User: The target is a PqqD family protein from Pseudorhodoplanes sp.

Target sequence: MSVTAVGTTGVGVTVDSVLVRDMTVAAAPIDSGVAVLDLRAGNYVALNAVAGEIWFMLSEPRRVNEIFDILAADYGVGRATLLRDVLPFLQTLVDKRLVRPLDRSEIR

Starting nanobody: DVQLQASGGGSVQAGGSLRLSCVASQNNVSLNNAGWYRQVPGSQRERVALIDEDIILYAGSVEGRFTISRDNAKNSIYLQMNNLKPEDSAVYYCRALLRRSYWGQGTQVTVSS

The predicted pose of the binder on its target:
């Protein structure tokens, strides 16, 4: 009986989703990662080195599978780990509105 | 296919300067997401300087001393490294991010005290 995802407005991130970072979010370097200012909450969100790399990949629209391919090539991360760790992380970024999915009208 | 050629490394005393160059030699590479990384043996590669579209980001350890620049007409990025310190010693790699990462072969920077 628990909370149920709402139809099209609650569609989760999949490997075929095309994502792009929200243009109203600011970023600054910290140590080996990046701090992202969440304007809606007024706090910084710290991303570690790998999370920061994903953030920079999203300067332009990218399919989640492309993000996976880059991470696998650069860091040797297997697909099981990508699905377990990175996909939920991408969902979190979308839920916090730091990243937005493009709908069909925005994708060729 | 994209090839990146990094050059400009060498040995220098602390306080000195070096300028690294990285040239993309094929297919008019977009340098909208490109940068410099460095690695010492036994450690992970770390981001030193990045061009993110028109925004430039530096690692805190090099901010104020290093300057990244881009020359799209020459398909090149550069890293001017001033006031070098022994802890800056590493192999420096350039990277261009397109559909995948393209990495240069690395150029050694050695800073003696």
């Amino acid at each position: 009986m628990s909370v149920t995802a709402v139809g099209t407005t609650g569609v989760g991130v999949t490997v075929d989703s095309v994502l792009v970072r929200d243009m109203t979010v600011a970023a600054a370097p910290i140590d080996s990662g990046v701090a992202v200012l969440d304007l809606r909450a007024g706090n910084y969100v710290a991303l570690n080195a790998v999370a920061g790399e994903i953030w920079f990949m999203l300067s332009e629209p990218r399919r989640v599978n492309e993000i996976f391919d880059i991470l696998a090539a650069d860091y040797g991360v297997g697909r099981a780990t990508l699905l377990r760790d990175v996909l939920p992380f991408l969902q979190t970024l979308v839920d916090k509105r730091l990243v937005r999915p493009l709908d069909r009208s925005e994708i060729r | 296919d994209v090839q990146l050629q990094a050059s400009g490394g060498g040995s220098v005393q602390a306080g000195g300067s070096l300028r690294l160059s990285c040239v993309a030699s094929q297919n008019n590479v977009s340098l909208n997401n490109a940068g410099w990384y460095r690695q010492v043996p036994g450690s992970q590669r770390e981001r030193v300087a990045l061009i993110d579209e028109d925004i430039i980001l530096y690692a805190g350890s090099v901010e104020g001393r290093f300057t990244i620049s881009r020359d799209n007409a020459k398909n090149s990025i550069y890293l001017q490294m001033n006031n070098l310190k022994p802890e800056d010693s590493a192999v420096y790699y350039c990277r261009a991010l397109l559909r995948r990462s393209y990495w240069g072969q690395g150029t050694q920077v050695t800073v003696s005290s």

Advisor: Every structure, gain, loss and neutral effect described here is computed, not measured.

User: Numbering sequentially along each chain, what about nanobody substitutions R to Y at position 95 and S to E at position 101?

Advisor: R95 forms salt bridges with target E53 and D74, and S101 hydrogen-bonds to D74. The predicted effect is strongly negative, leaving no reliable binding mode. Removing a positive charge and adding a negative one probably suits this acidic patch poorly.

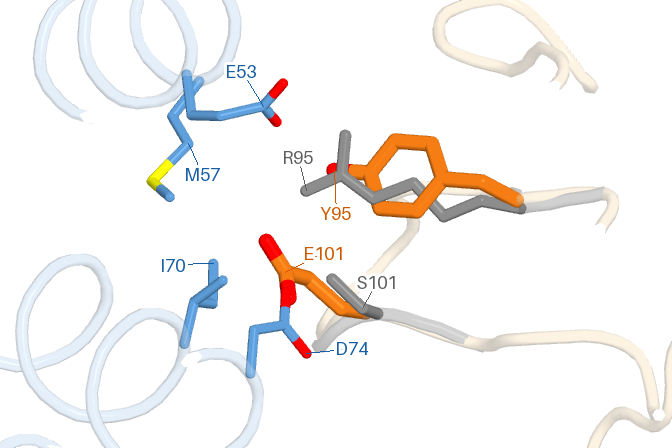
R to Y at position 95 and S to E at position 101 (old gray, new orange), overlaid on the earlier pose near target E53 and D74 (blue). In every panel, a dashed line is a polar contact in that particular model; only those that persist from model to model count as bonds in the text.

User: And L to I at position 98?

Advisor: L98 hydrogen-bonds through its backbone to target R62. The design ranks far lower and cannot be placed confidently. A backbone contact doesn't explain such sensitivity.

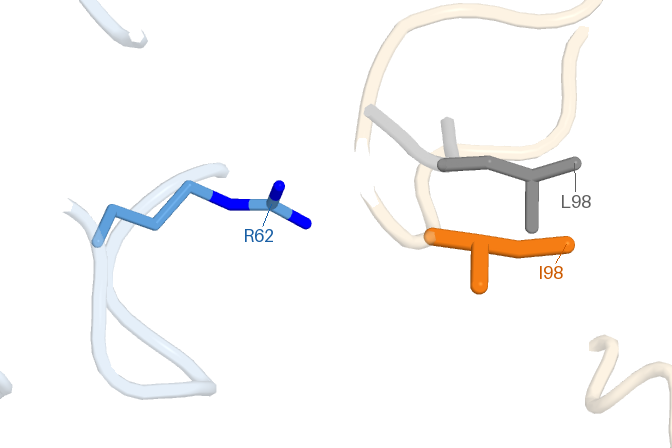
L to I at position 98, beside target R62.

User: What about N to D at position 33 with S to G at position 101?

Advisor: N33 hydrogen-bonds to the target's F56 backbone, and S101 to its D74. The pair is predicted to be strongly deleterious, with no dependable complex. Both substitutions remove side-chain hydrogen-bond donors, so either could be responsible.

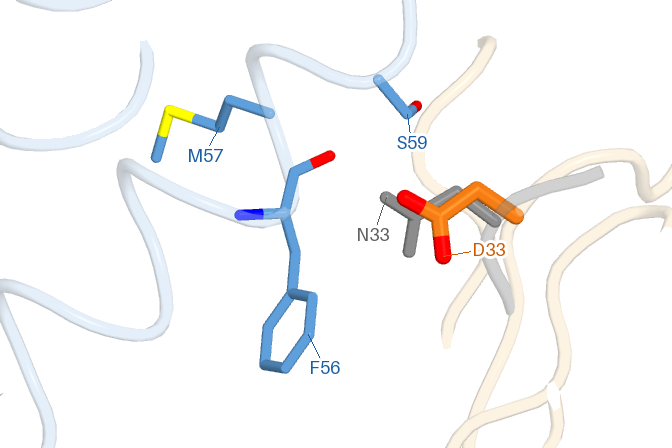
N to D at position 33, overlaid on the earlier pose near target F56.

User: How does L to Q at position 97 fare?

Advisor: L97 rests against target M57. Glutamine ranks far lower, with no settled pose; its polar amide is probably a poor partner for methionine.

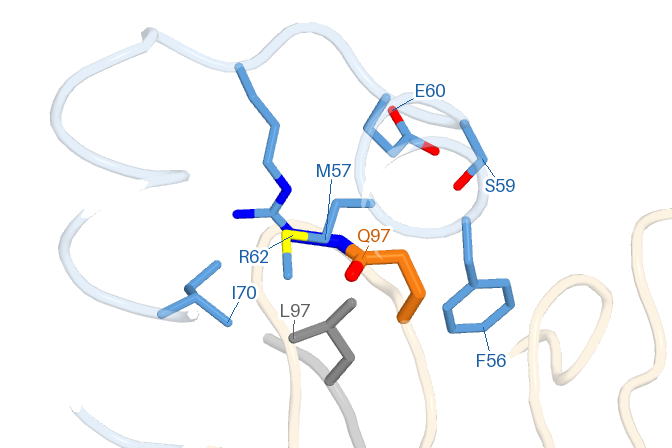
L to Q at position 97, near target M57 and R62.

User: And L to A at position 97?

Advisor: Replacing the same contact with target M57 again has a strongly negative predicted effect, and placement is uncertain. Alanine is nonpolar but short, suggesting that reach matters too.

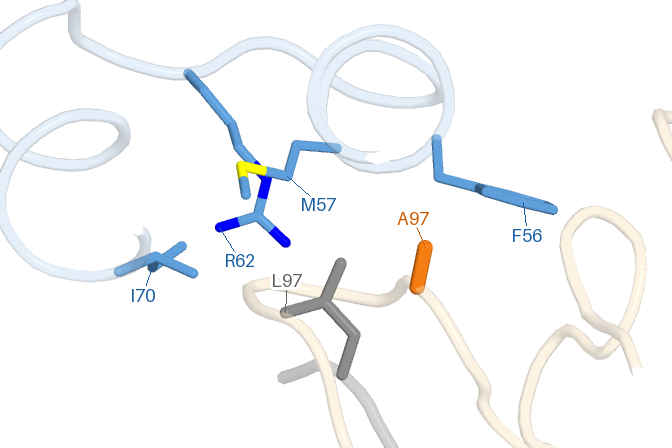
L to A at position 97, near target M57 and I70.

User: What about R to I at position 95, L to F at position 97 and R to W at position 99?

Advisor: R95 pairs with target E53 and D74, L97 meets M57, and R99 grazes R62, E66 and I70. This design falls far below the baseline, still the starting nanobody, and lacks a credible pose. Lost charge or added bulk could be to blame.

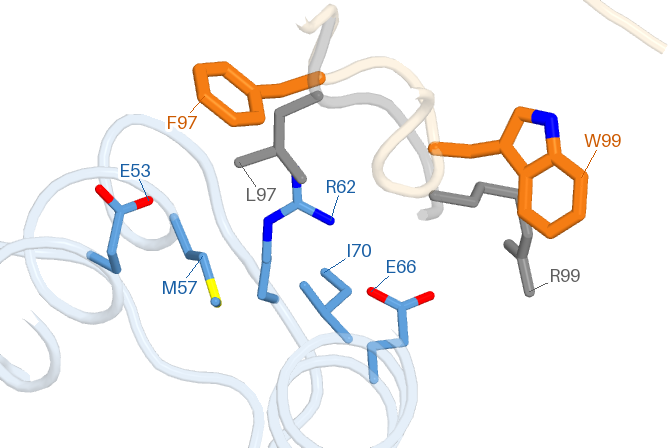
L to F at position 97 and R to W at position 99, overlaid on the earlier pose near target M57 and R62.

User: And L to F at position 57?

Advisor: L57, in CDR2, lies against target P29 and F56. The predicted effect is positive, making this the baseline. Phenylalanine keeps both contacts and adds target A27 and A28, so its larger ring probably covers this nonpolar patch better.

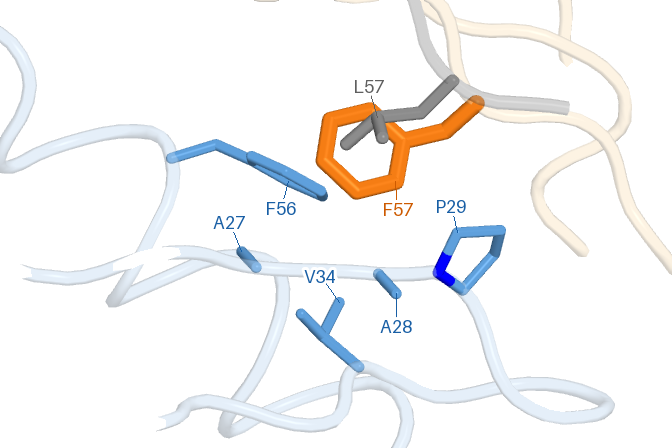
L to F at position 57, near target A27, A28, P29 and F56.

User: How about N to F at position 33 with R to Q at position 100?

Advisor: In this baseline, N33 hydrogen-bonds to target S59, while R100 brushes R62 and I70. The design ranks lower. F33 meets target E53 and F56, and Q100 skims I70, but the nanobody shifts, losing contacts including its D52 salt bridge to target R21. Accommodating the ring may cause that shift.

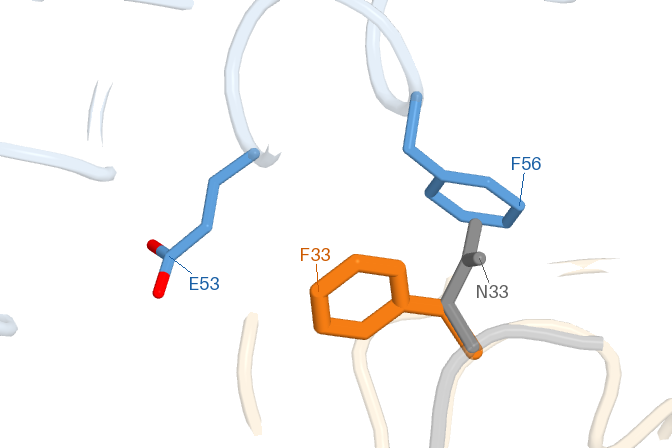
N to F at position 33 near target E53 and F56, with the old binder overlaid on the new pose.

User: What about D to Y at position 52 and F to H at position 57?

Advisor: D52 pairs with target R21 and touches F56; F57 covers the patch around target P29. Together they are predicted to be deleterious. Y52 still meets F56, but H57 only grazes target I30 and D31. The pose moves, and nanobody Y37 and R47 release target E53. Lost charge and poorer packing may both contribute.

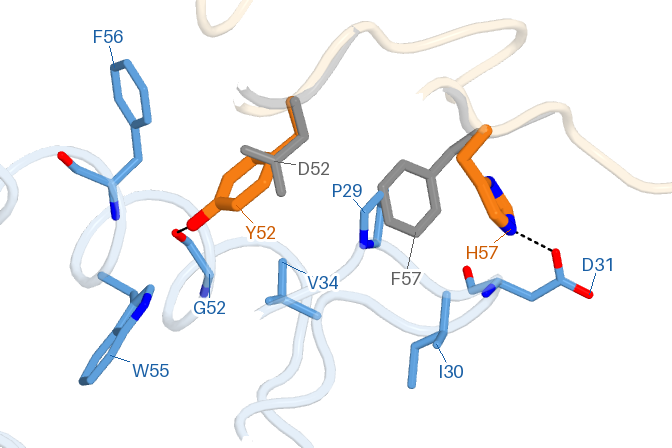
D to Y at position 52 and F to H at position 57 near target P29 and F56, with the old binder overlaid on the new pose.

User: And L to W at position 50 with R to Y at position 99?

Advisor: L50 contacts target F56, and here R99's backbone hydrogen-bonds to target R62. The predicted effect is neutral, so the baseline stays. Both replacements preserve those contacts, which may explain the tolerance.

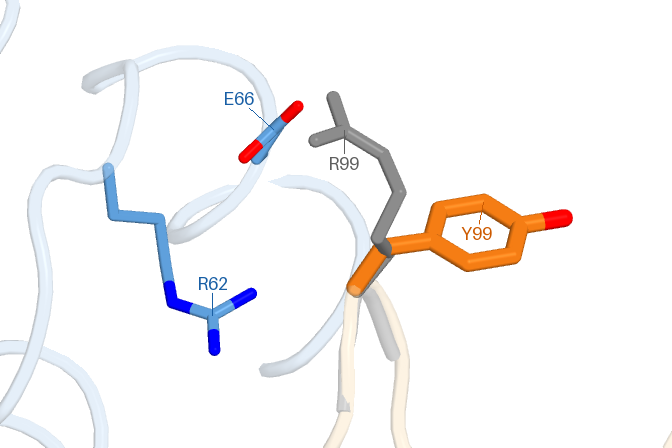
R to Y at position 99, near target R62 and E66.

User: How do R to K at position 95 and L to Q at position 98 fare?

Advisor: R95 bridges target E53 and D74, and L98's backbone bonds to target R62. The design ranks far lower, without a trustworthy pose. Lysine keeps the charge but may not span both acids; however, position 98 is sensitive on its own.

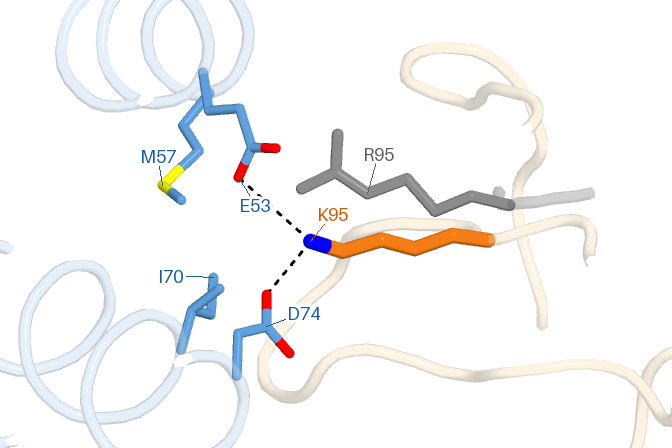
R to K at position 95, near target E53 and D74.

User: What about S to N at position 30 and A to V at position 34?

Advisor: Neither CDR1 residue touches the target consistently. The pair is predicted to be beneficial and joins the baseline. The replacements make no steady contact either, although nanobody R45 gains a hydrogen bond to the target's D74 backbone. The benefit may be indirect; local contacts don't explain it.

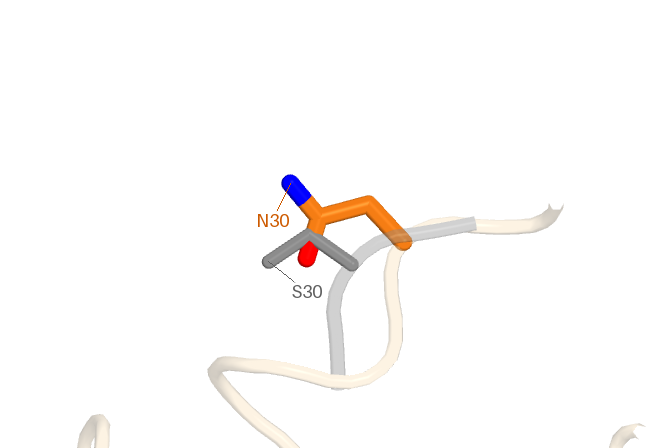
S to N at position 30, with no target residue close enough to show.

User: And D to G at position 52, R to E at position 95 and R to Y at position 99?

Advisor: D52 engages target R21 and F56, R95 pairs with E53 and D74, and R99 makes only glancing contacts. The predicted effect is strongly negative, and no convincing complex forms. E95 probably repels the target acids, though its effect isn't isolated.

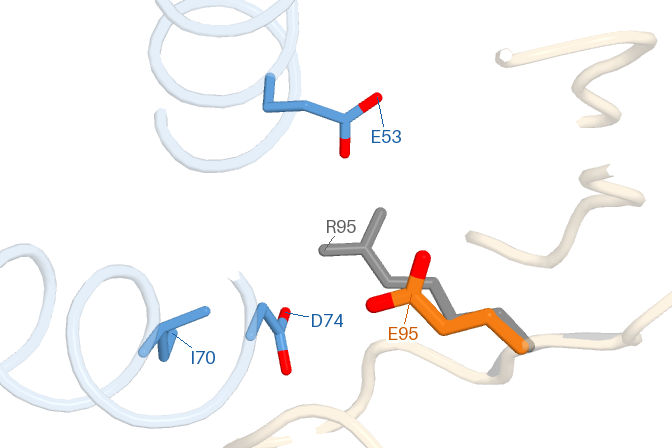
R to E at position 95, overlaid on the earlier pose near target E53 and D74.

User: What about L to W at position 50, D to E at position 52 and F to I at position 57?

Advisor: All three touch target F56; D52 also pairs with R21, and F57 covers A27 through P29. The design ranks far lower, with its placement unresolved. Tryptophan is tolerated in the earlier pair, so the other substitutions, or the combination, may spoil the fit.

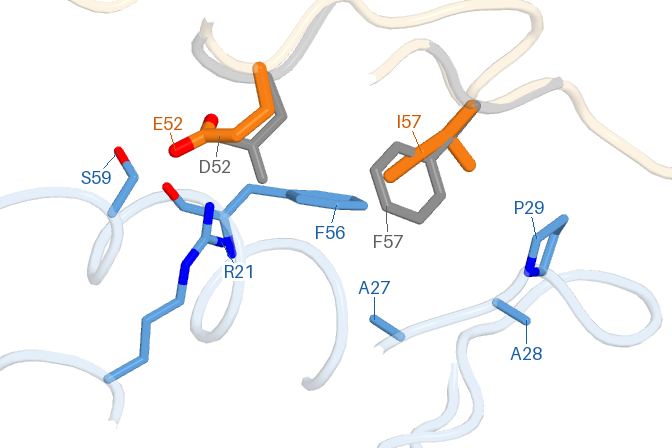
D to E at position 52 and F to I at position 57, overlaid on the earlier pose near target R21, P29 and F56.

User: How about D to M at position 52 with R to K at position 100?

Advisor: D52 contacts target R21 and F56, while R100 skims I70. The predicted effect is negative. M52 lies against target E53 and F56, and K100 remains peripheral. In a shifted pose, nanobody E53 takes over the R21 salt bridge, while Y37 loses target E53. Aspartate probably helps hold the original orientation.

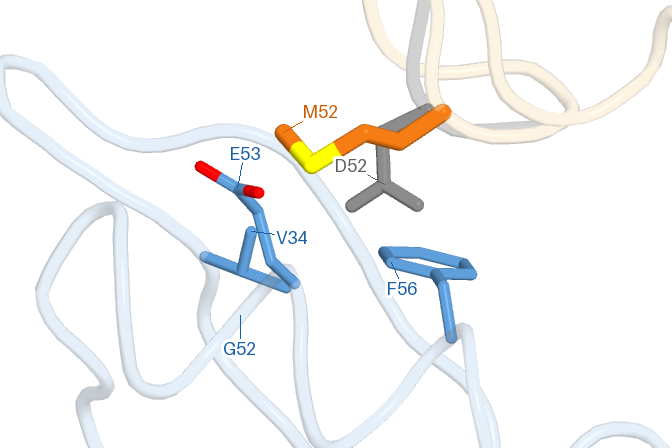
D to M at position 52 near target E53 and F56, with the old binder overlaid on the new pose.

User: And E to G at position 53, D to N at position 54 and I to N at position 55?

Advisor: Nanobody E53 grazes target S59; the other two lack steady contacts. This design ranks higher and becomes the baseline. Of the replacements, only N55 brushes the target, at R21 and M23. Elsewhere, N33 gains a hydrogen bond to target E60, and L97 reaches target R62. Shedding negative charge may ease the approach to E60, but no substitution earns individual credit.

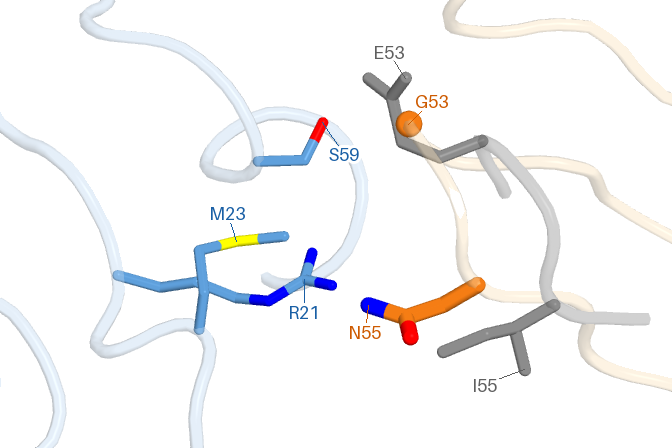
E to G at position 53 and I to N at position 55, near target R21, M23 and S59.

User: Which design ranks highest overall?

Advisor: That one ranks far above the start, with a confidently predicted interface. It carries N30, V34, G53, N54, N55 and F57.

Final sequence: DVQLQASGGGSVQAGGSLRLSCVASQNNVNLNNVGWYRQVPGSQRERVALIDGNNIFYAGSVEGRFTISRDNAKNSIYLQMNNLKPEDSAVYYCRALLRRSYWGQGTQVTVSS

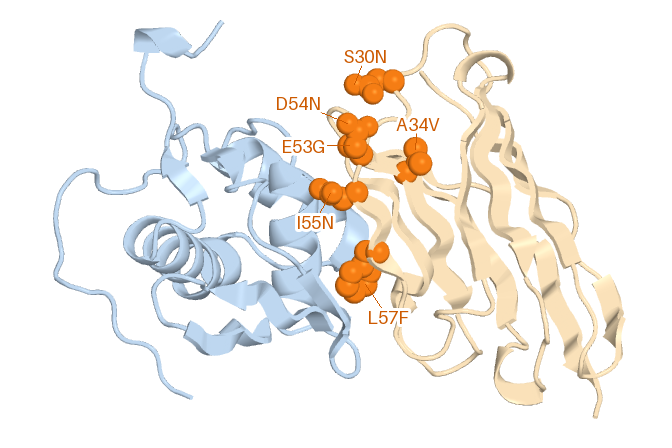
The final complex, with the target pale blue, the nanobody pale orange and substituted side chains as orange spheres.

User: What does this target want from a binder?

Advisor: The predictions favor R95 bridging target E53 and D74, supported by nanobody Y37 and R47 at the former and hydrogen-bond donors S101 and W103 at the latter. Around target F56, they favor nonpolar packing at position 50, a phenyl ring at 57, and aspartate at 52 to pair with target R21. They also favor a polar amide at 33, leucine at 97 against target M57, and leucine at 98. They disfavor shrinking L97 or making it polar, and combinations that replace R95 or D52.